A nanobody against KorC, one candidate at a time

The starting design is a 124-residue nanobody modelled against the bacterial protein KorC.

Target sequence: MTNDANIRLECLKPAERWTQPTGEEVREVLRLAGFSGSKAAKALGLGAKGDRTIRRWIGEDTPIPYATWAILCDLAGLGVIWKED

Starting design: EVQLLESGGGEVQPGGSLRLSCAASGFTISSRPVSWYRQAPGKQREWVSTIFYKGNTLYAESVKGRFTISRDNAKNTLYLQMSSLRAEDTAVYYCATPGPGGGSFYDPDAMAYWGQGTLVTVKP

This is the structural model for those sequences.
Amino acid sequence: MTNDANIRLECLKPAERWTQPTGEEVREVLRLAGFSGSKAAKALGLGAKGDRTIRRWIGEDTPIPYATWAILCDLAGLGVIWKED
Amino acid sequence: EVQLLESGGGEVQPGGSLRLSCAASGFTISSRPVSWYRQAPGKQREWVSTIFYKGNTLYAESVKGRFTISRDNAKNTLYLQMSSLRAEDTAVYYCATPGPGGGSFYDPDAMAYWGQGTLVTVKP
């Protein structure tokens, strides 16, 4: 119960069938991975402006790229979403 | 050798509850995602729920709020607590785990190991 993932299944699909997550779903995947914004920025290699980049995804100012989202899903323990097998 | 064995199925009235178990052997149940699937008569197997190795859980929309997946690592056993059961929940329920690499936990074609299934019948 405390570990329920509040992320729609359509956000966990390969790129050609993927639905852009909401800012709340970005916040959720960070929560599941155990990341602060700064820890996520470091893990993703976003550089000195990484915290701002993450805030812009959460605020839906810019859409999170698929590859970045997919890495976060793996770090959150939700699996490797880009593999189709 | 990996084996999965479901139990706990049976007949139940609408609105009732049932708890399914899946005893795992040949691997540690917390070392990879393990899922419940179901197959109603004449239908394809349908993903129900997954518990991931970090303990996060995900549910199909049709069961969210009514079903709870859990595990007992000491017993190497997966559970599905089903509540508010409906006629459309009637199915054979399977536990399954994917092969190496994992990816598509919601796709039955990606599952490498299956149990034999346990029948749940919700009376009309």
């Amino acid at each position: 119960m405390t570990n329920d993932a509040n992320i729609r299944l359509e956000c966990l699909k390969p790129a050609e069938r993927w639905t852009q997550p909401t800012g709340e779903e970005v916040r959720e995947v960070l929560r599941l991975a155990g990341f602060s914004g700064s820890k996520a920025a470091k893990a993703l290699g976003l550089g000195a402006k990484g915290d701002r980049t993450i805030r812009r995804w959460i605020g839906e100012d810019t859409p999170i790229p698929y590859a970045t989202w997919a890495i976060l899903c793996d770090l959150a323990g939700l699996g490797v979403i880009w593999k189709e097998d | 050798e990996v084996q999965l064995l479901e139990s706990g199925g049976g007949e139940v009235q609408p609105g009732g509850s049932l708890r399914l178990s899946c005893a795992a052997s040949g691997f540690t149940i917390s070392s990879r995602p393990v899922s419940w699937y179901r197959q109603a008569p004449g239908k394809q197997r349908e993903w129900v729920s997954t518990i991931f190795y970090k303990g996060n859980t995900l549910y199909a929309e049709s069961v969210k709020g009514r079903f709870t997946i859990s595990r007992d690592n000491a017993k190497n056993t997966l559970y599905l607590q089903m509540s508010s059961l409906r006629a459309e929940d009637t199915a054979v329920y399977y536990c399954a785990t994917p092969g190496p690499g994992g990816g598509s936990f919601y796709d039955p074609d990606a599952m490498a190991y299956w149990g034999q299934g346990t029948l749940v019948t919700v009376k009309p």

Numbering is sequential along each chain and follows no antibody scheme. The binder's CDR2 loop rests F52, Y53 and K54 against target G77, while its T57 hydrogen-bonds with target N3, D4 and A5. Framework W47 and CDR3 Y106 meet the target's helical L9. The structures and binding effects described here, however plausible, are computed predictions and have not been measured. Each candidate is compared with its parent, the best design so far.

1. The interface after Y106->R is predicted to be far less stable. In the parent, this CDR3 tyrosine lies against target L9 and K13, but the arginine variant cannot be placed reliably. A likely reason is that a flexible, positive side chain is a poor substitute for a ring beside a leucine and a lysine. Y106 stays.

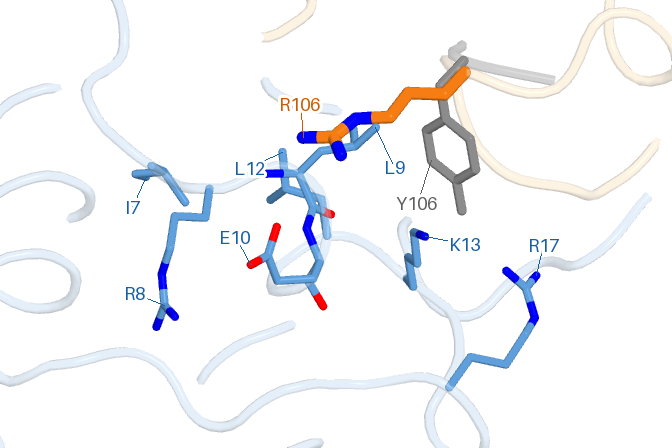
Y106->R laid onto the parent's pose, with the old side chain gray, the new one orange and target residues, including L9, K13 and R17, blue. Throughout, dashed lines are the polar contacts of just the one model drawn; the text goes by what most predictions agree on, which may be fewer bonds.

2. With N56->Y, the binder is expected to hold the target about as firmly. The CDR2 asparagine touches target L32 and hydrogen-bonds to the backbone of target A76. Tyrosine bonds to the L32 backbone instead and touches target N3 and L32, while binder K54 gains contact with A76. The exchange appears to come out even, and the parent is kept.

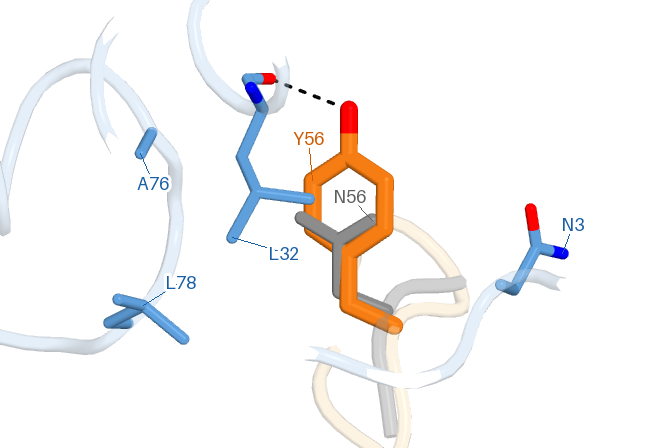
N56->Y with target N3, L32, A76 and L78.

3. S104->Y is predicted to leave the binder attached less tightly. The CDR3 serine only grazes target K83, and with tyrosine no dependable binding arrangement emerges. The rigid ring may be hard to accommodate, though so faint an original contact explains little. The mutation is dropped.

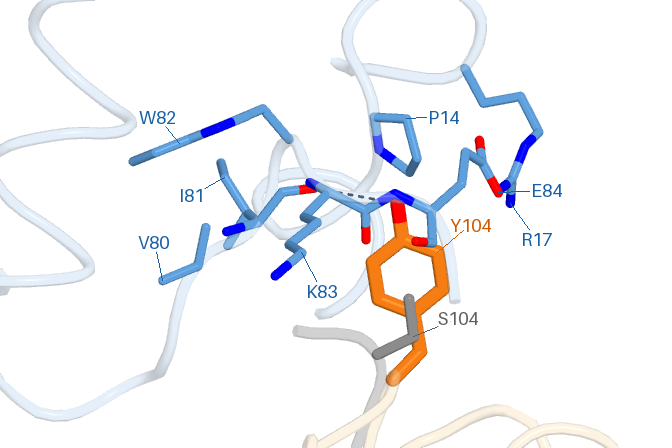
S104->Y with target residues including R17, K83 and E84.

4. Once Y106->S is made, the modelled binder grips the target far more loosely than the parent does. Its position on KorC becomes uncertain. Serine retains a hydroxyl but is probably too small to cover target L9 and K13 as the tyrosine ring does. The starting design remains the parent.

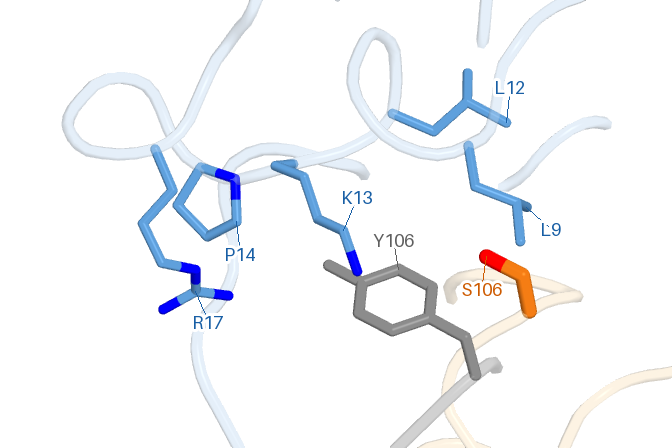
Y106->S with target residues including L9, L12 and K13.

5. Compared with the parent, the binder carrying G103->Q shows a gain in predicted affinity. The CDR3 glycine has no lasting contact, whereas glutamine lies against target V80 and K83 and hydrogen-bonds to the V80 backbone. Its own backbone bonds to target D85. Elsewhere, binder L58 picks up target L12, and binder F52 loses target G77. The long polar side chain seems to give CDR3 an anchor near the target's C-terminus. This candidate becomes the parent.

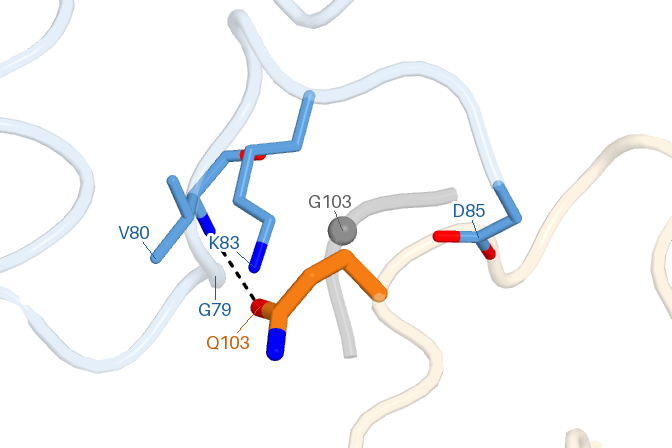
G103->Q with target G79, V80, K83 and D85.

6. After Y53->I, the computed interface is much less stable. The CDR2 tyrosine rests on target G77, but isoleucine finds no steady partner, and binder K54 loses its hydrogen bond to the backbone of target L75. Isoleucine branches close to the backbone and may disturb the loop's shape, so the lost contacts need not be the whole cause. Y53 is retained.

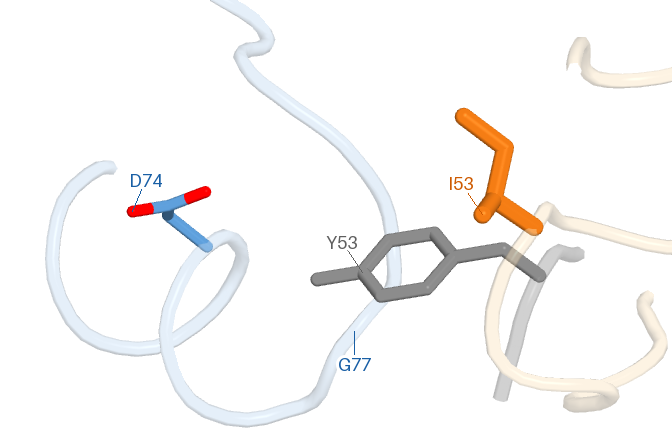
Y53->I with target D74 and G77.

7. With F52->E + F105->M, the binder is predicted to hold the target far less firmly. In the parent, F52 in CDR2 covers target L78, and F105 in CDR3 covers target L9 and L12. The candidate has no trustworthy placement. Removing both rings and putting a charge beside a leucine plausibly spoils hydrophobic packing, but the blame cannot be divided. Neither mutation is kept.

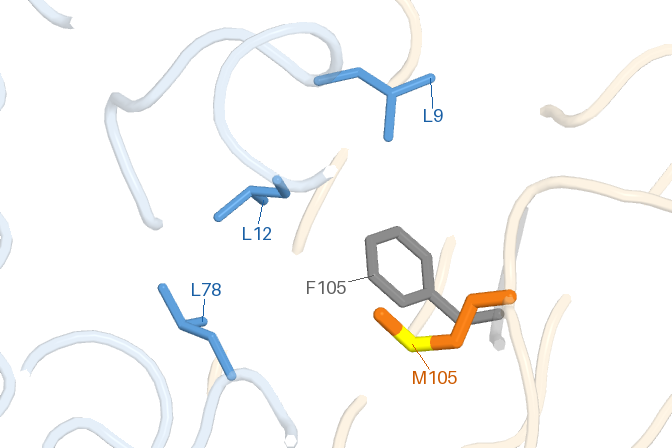
F105->M laid onto the parent's pose, with target L9, L12 and L78.

8. G55->Y + L58->M is expected to leave the nanobody binding much less tightly. In the parent's CDR2, G55 just brushes target N3, and L58 sits against target A5 and L12. Where the replacements would sit is unresolved. The loop may need glycine's flexibility, or methionine may fit the nonpolar patch less well than leucine. Both mutations are set aside.

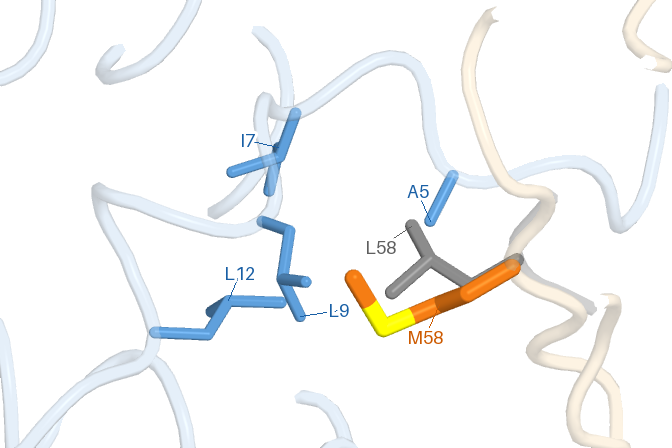
L58->M laid onto the parent's pose, with target A5, I7, L9 and L12.

9. Once K54->V is made, the predicted grip is far looser than the parent's. The CDR2 lysine leans on target G77 and hydrogen-bonds to the backbone of L75, in a target helix. With valine, the binder settles into no clear position. A short, branched side chain presumably lacks the reach, and it has no polar tip to offer. K54 stays.

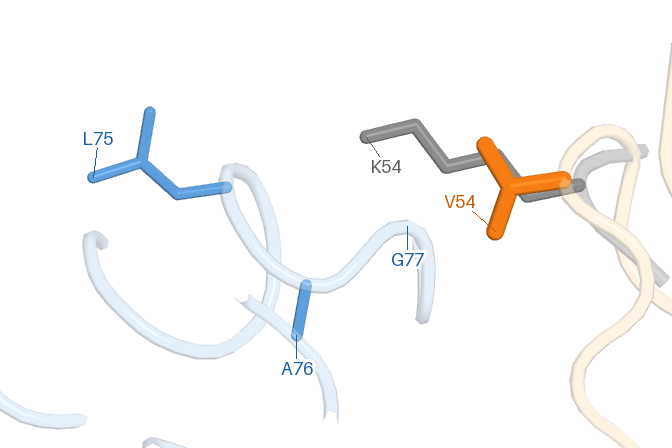
K54->V with target L75, A76 and G77.

10. Relative to the parent, the binder carrying Y106->I shows a large loss of computed affinity. Tyrosine's packing against target L9 and K13 gives way to an ill-defined complex. Taken with the arginine and serine candidates, this suggests that the site prefers a broad aromatic face, and that hydrophobicity alone is not enough. The parent stands.

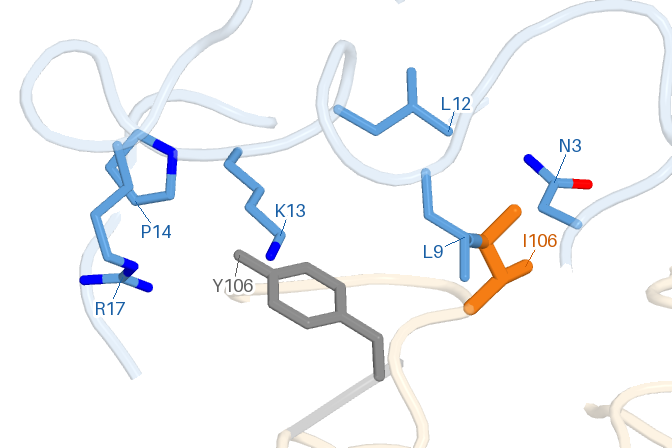
Y106->I with target residues including L9, K13 and P14.

11. The interface after S104->R + D109->N is predicted to be more stable. Arginine preserves serine's packing and backbone hydrogen bond with target D85 and adds a salt bridge to target E84, although it also nears the positive target R17. Binder position 109, also in CDR3, makes no steady contact before or after. Binder T57 gains a hydrogen bond to the backbone of target N3, while binder F105 loses target L12. Adding a positive charge and removing a negative one could both suit the target's acidic tail, so neither gets sole credit. Both pass into the new parent.

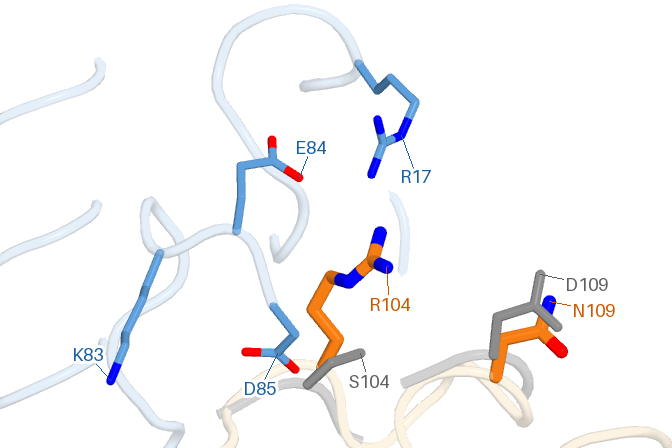
S104->R + D109->N with target R17, K83, E84 and D85.

12. With Y53->W + K54->Y, the modelled binder holds the target much less firmly. Tryptophan meets target G79 in place of G77. The new tyrosine at 54 still touches G77 but lacks lysine's bond to the backbone of target L75. Binder T57 also loses its added bond to target N3, and binder R104 its packing against target D85. Two bulkier neighbours may shift the whole fit, though their effects cannot be separated. The pair is discarded.

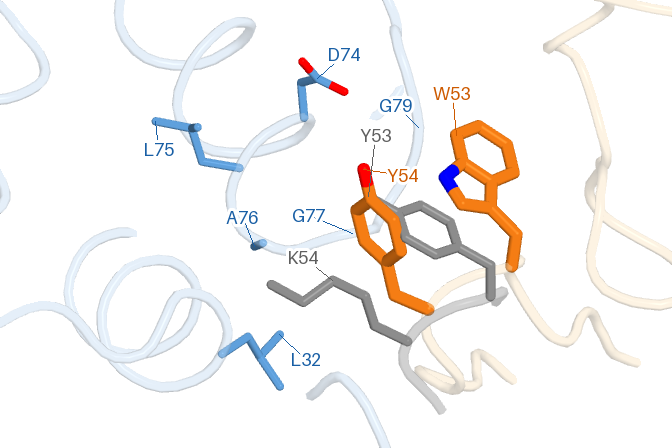
Y53->W + K54->Y with target residues including L75, G77 and G79.

13. N56->Q is predicted to leave the nanobody binding more tightly. Glutamine keeps the hydrogen bond to the backbone of target A76 and adds packing against target L78. Its extra methylene apparently extends the contact without giving up that bond, as tyrosine did. Binder T57 loses its added bond to target N3 and binder Y53 leaves target G77, so neither contact seems essential in itself. This candidate becomes the parent.

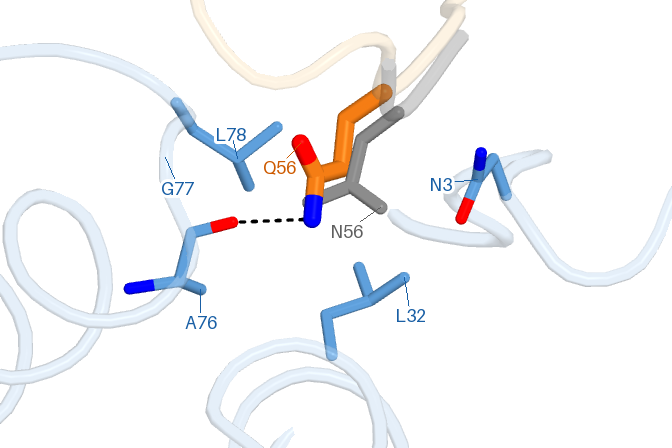
N56->Q with target residues including L32, A76 and L78.

14. Once Y59->F is made, the binder is expected to grip about as tightly as the parent does. Either ring at this CDR2 position only skims target D4, so the hydroxyl probably contributes little to the interface. The parent keeps Y59.

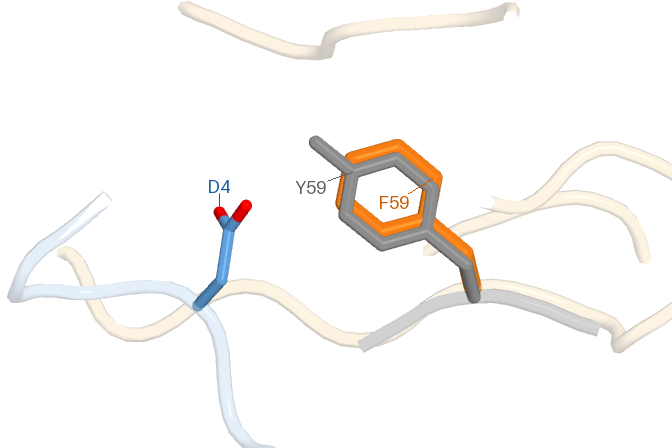
Y59->F with target D4.

15. Compared with the parent, the binder carrying F52->W + K54->N shows a large drop in predicted affinity. Binder F52 and K54 lie against target L78 and G77 respectively, and the replacements cannot be located with confidence. Tryptophan may be too bulky, or asparagine too short, as valine seems to be. Neither is carried forward.

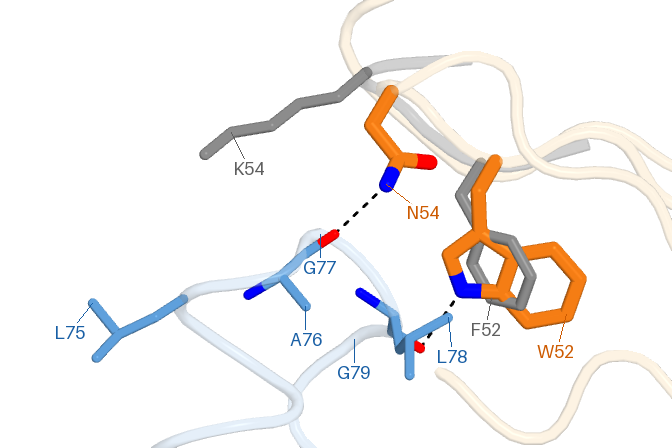
F52->W + K54->N with target residues including L75, G77 and L78.

16. After G55->S, the modelled interface is far less stable. Glycine and serine both make only glancing contact with target N3, so the contacts do not explain the result. This part of CDR2 may need a backbone shape that glycine adopts most easily, which would also fit the candidate containing G55->Y. G55 stays.

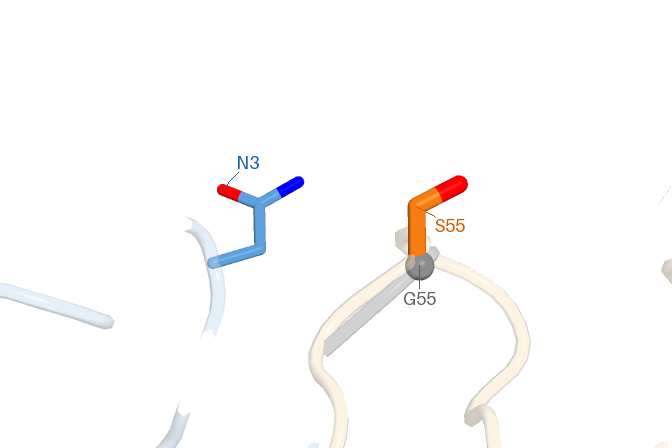
G55->S with target N3.

The best design overall is candidate 13, which carries N56->Q + G103->Q + S104->R + D109->N. It is predicted to bind far better than the starting design, and its interface is modelled with confidence.

Final design: EVQLLESGGGEVQPGGSLRLSCAASGFTISSRPVSWYRQAPGKQREWVSTIFYKGQTLYAESVKGRFTISRDNAKNTLYLQMSSLRAEDTAVYYCATPGPGGQRFYDPNAMAYWGQGTLVTVKP

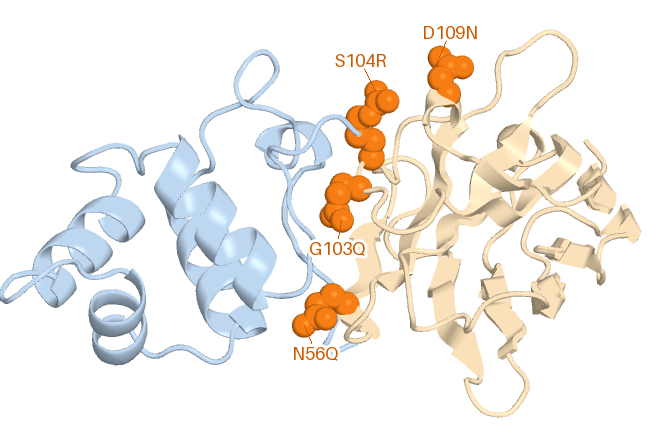
The whole final complex, with the target pale blue, the binder pale orange and the side chains that differ from the start as orange spheres.

Against KorC, the predictions favor a binder that covers the target's leucines with hydrophobic side chains. Binder W47, F105 and Y106 gather on target L9, binder L58 meets target A5 and L12, and binder F52 meets target L78. Polar contacts surround this packing: binder T57 pairs with the backbone of target N3 and A5 and bonds to D4, and framework K64 bonds to target N6. Glutamines at binder 56 and 103 combine packing with hydrogen bonds to the target backbone, at A76 and V80 respectively. Binder R104, tested only alongside N109, faces the acidic tail and forms its salt bridge with target D85 in the final model.

The predictions also favor keeping the binder's Y53, the long K54 and the flexible G55, while position 59 accepts either tyrosine or phenylalanine. They argue against removing the ring at 106 or placing tyrosine at 104. Replacing F52, L58 or F105 also looks risky, although that evidence comes only from paired mutations.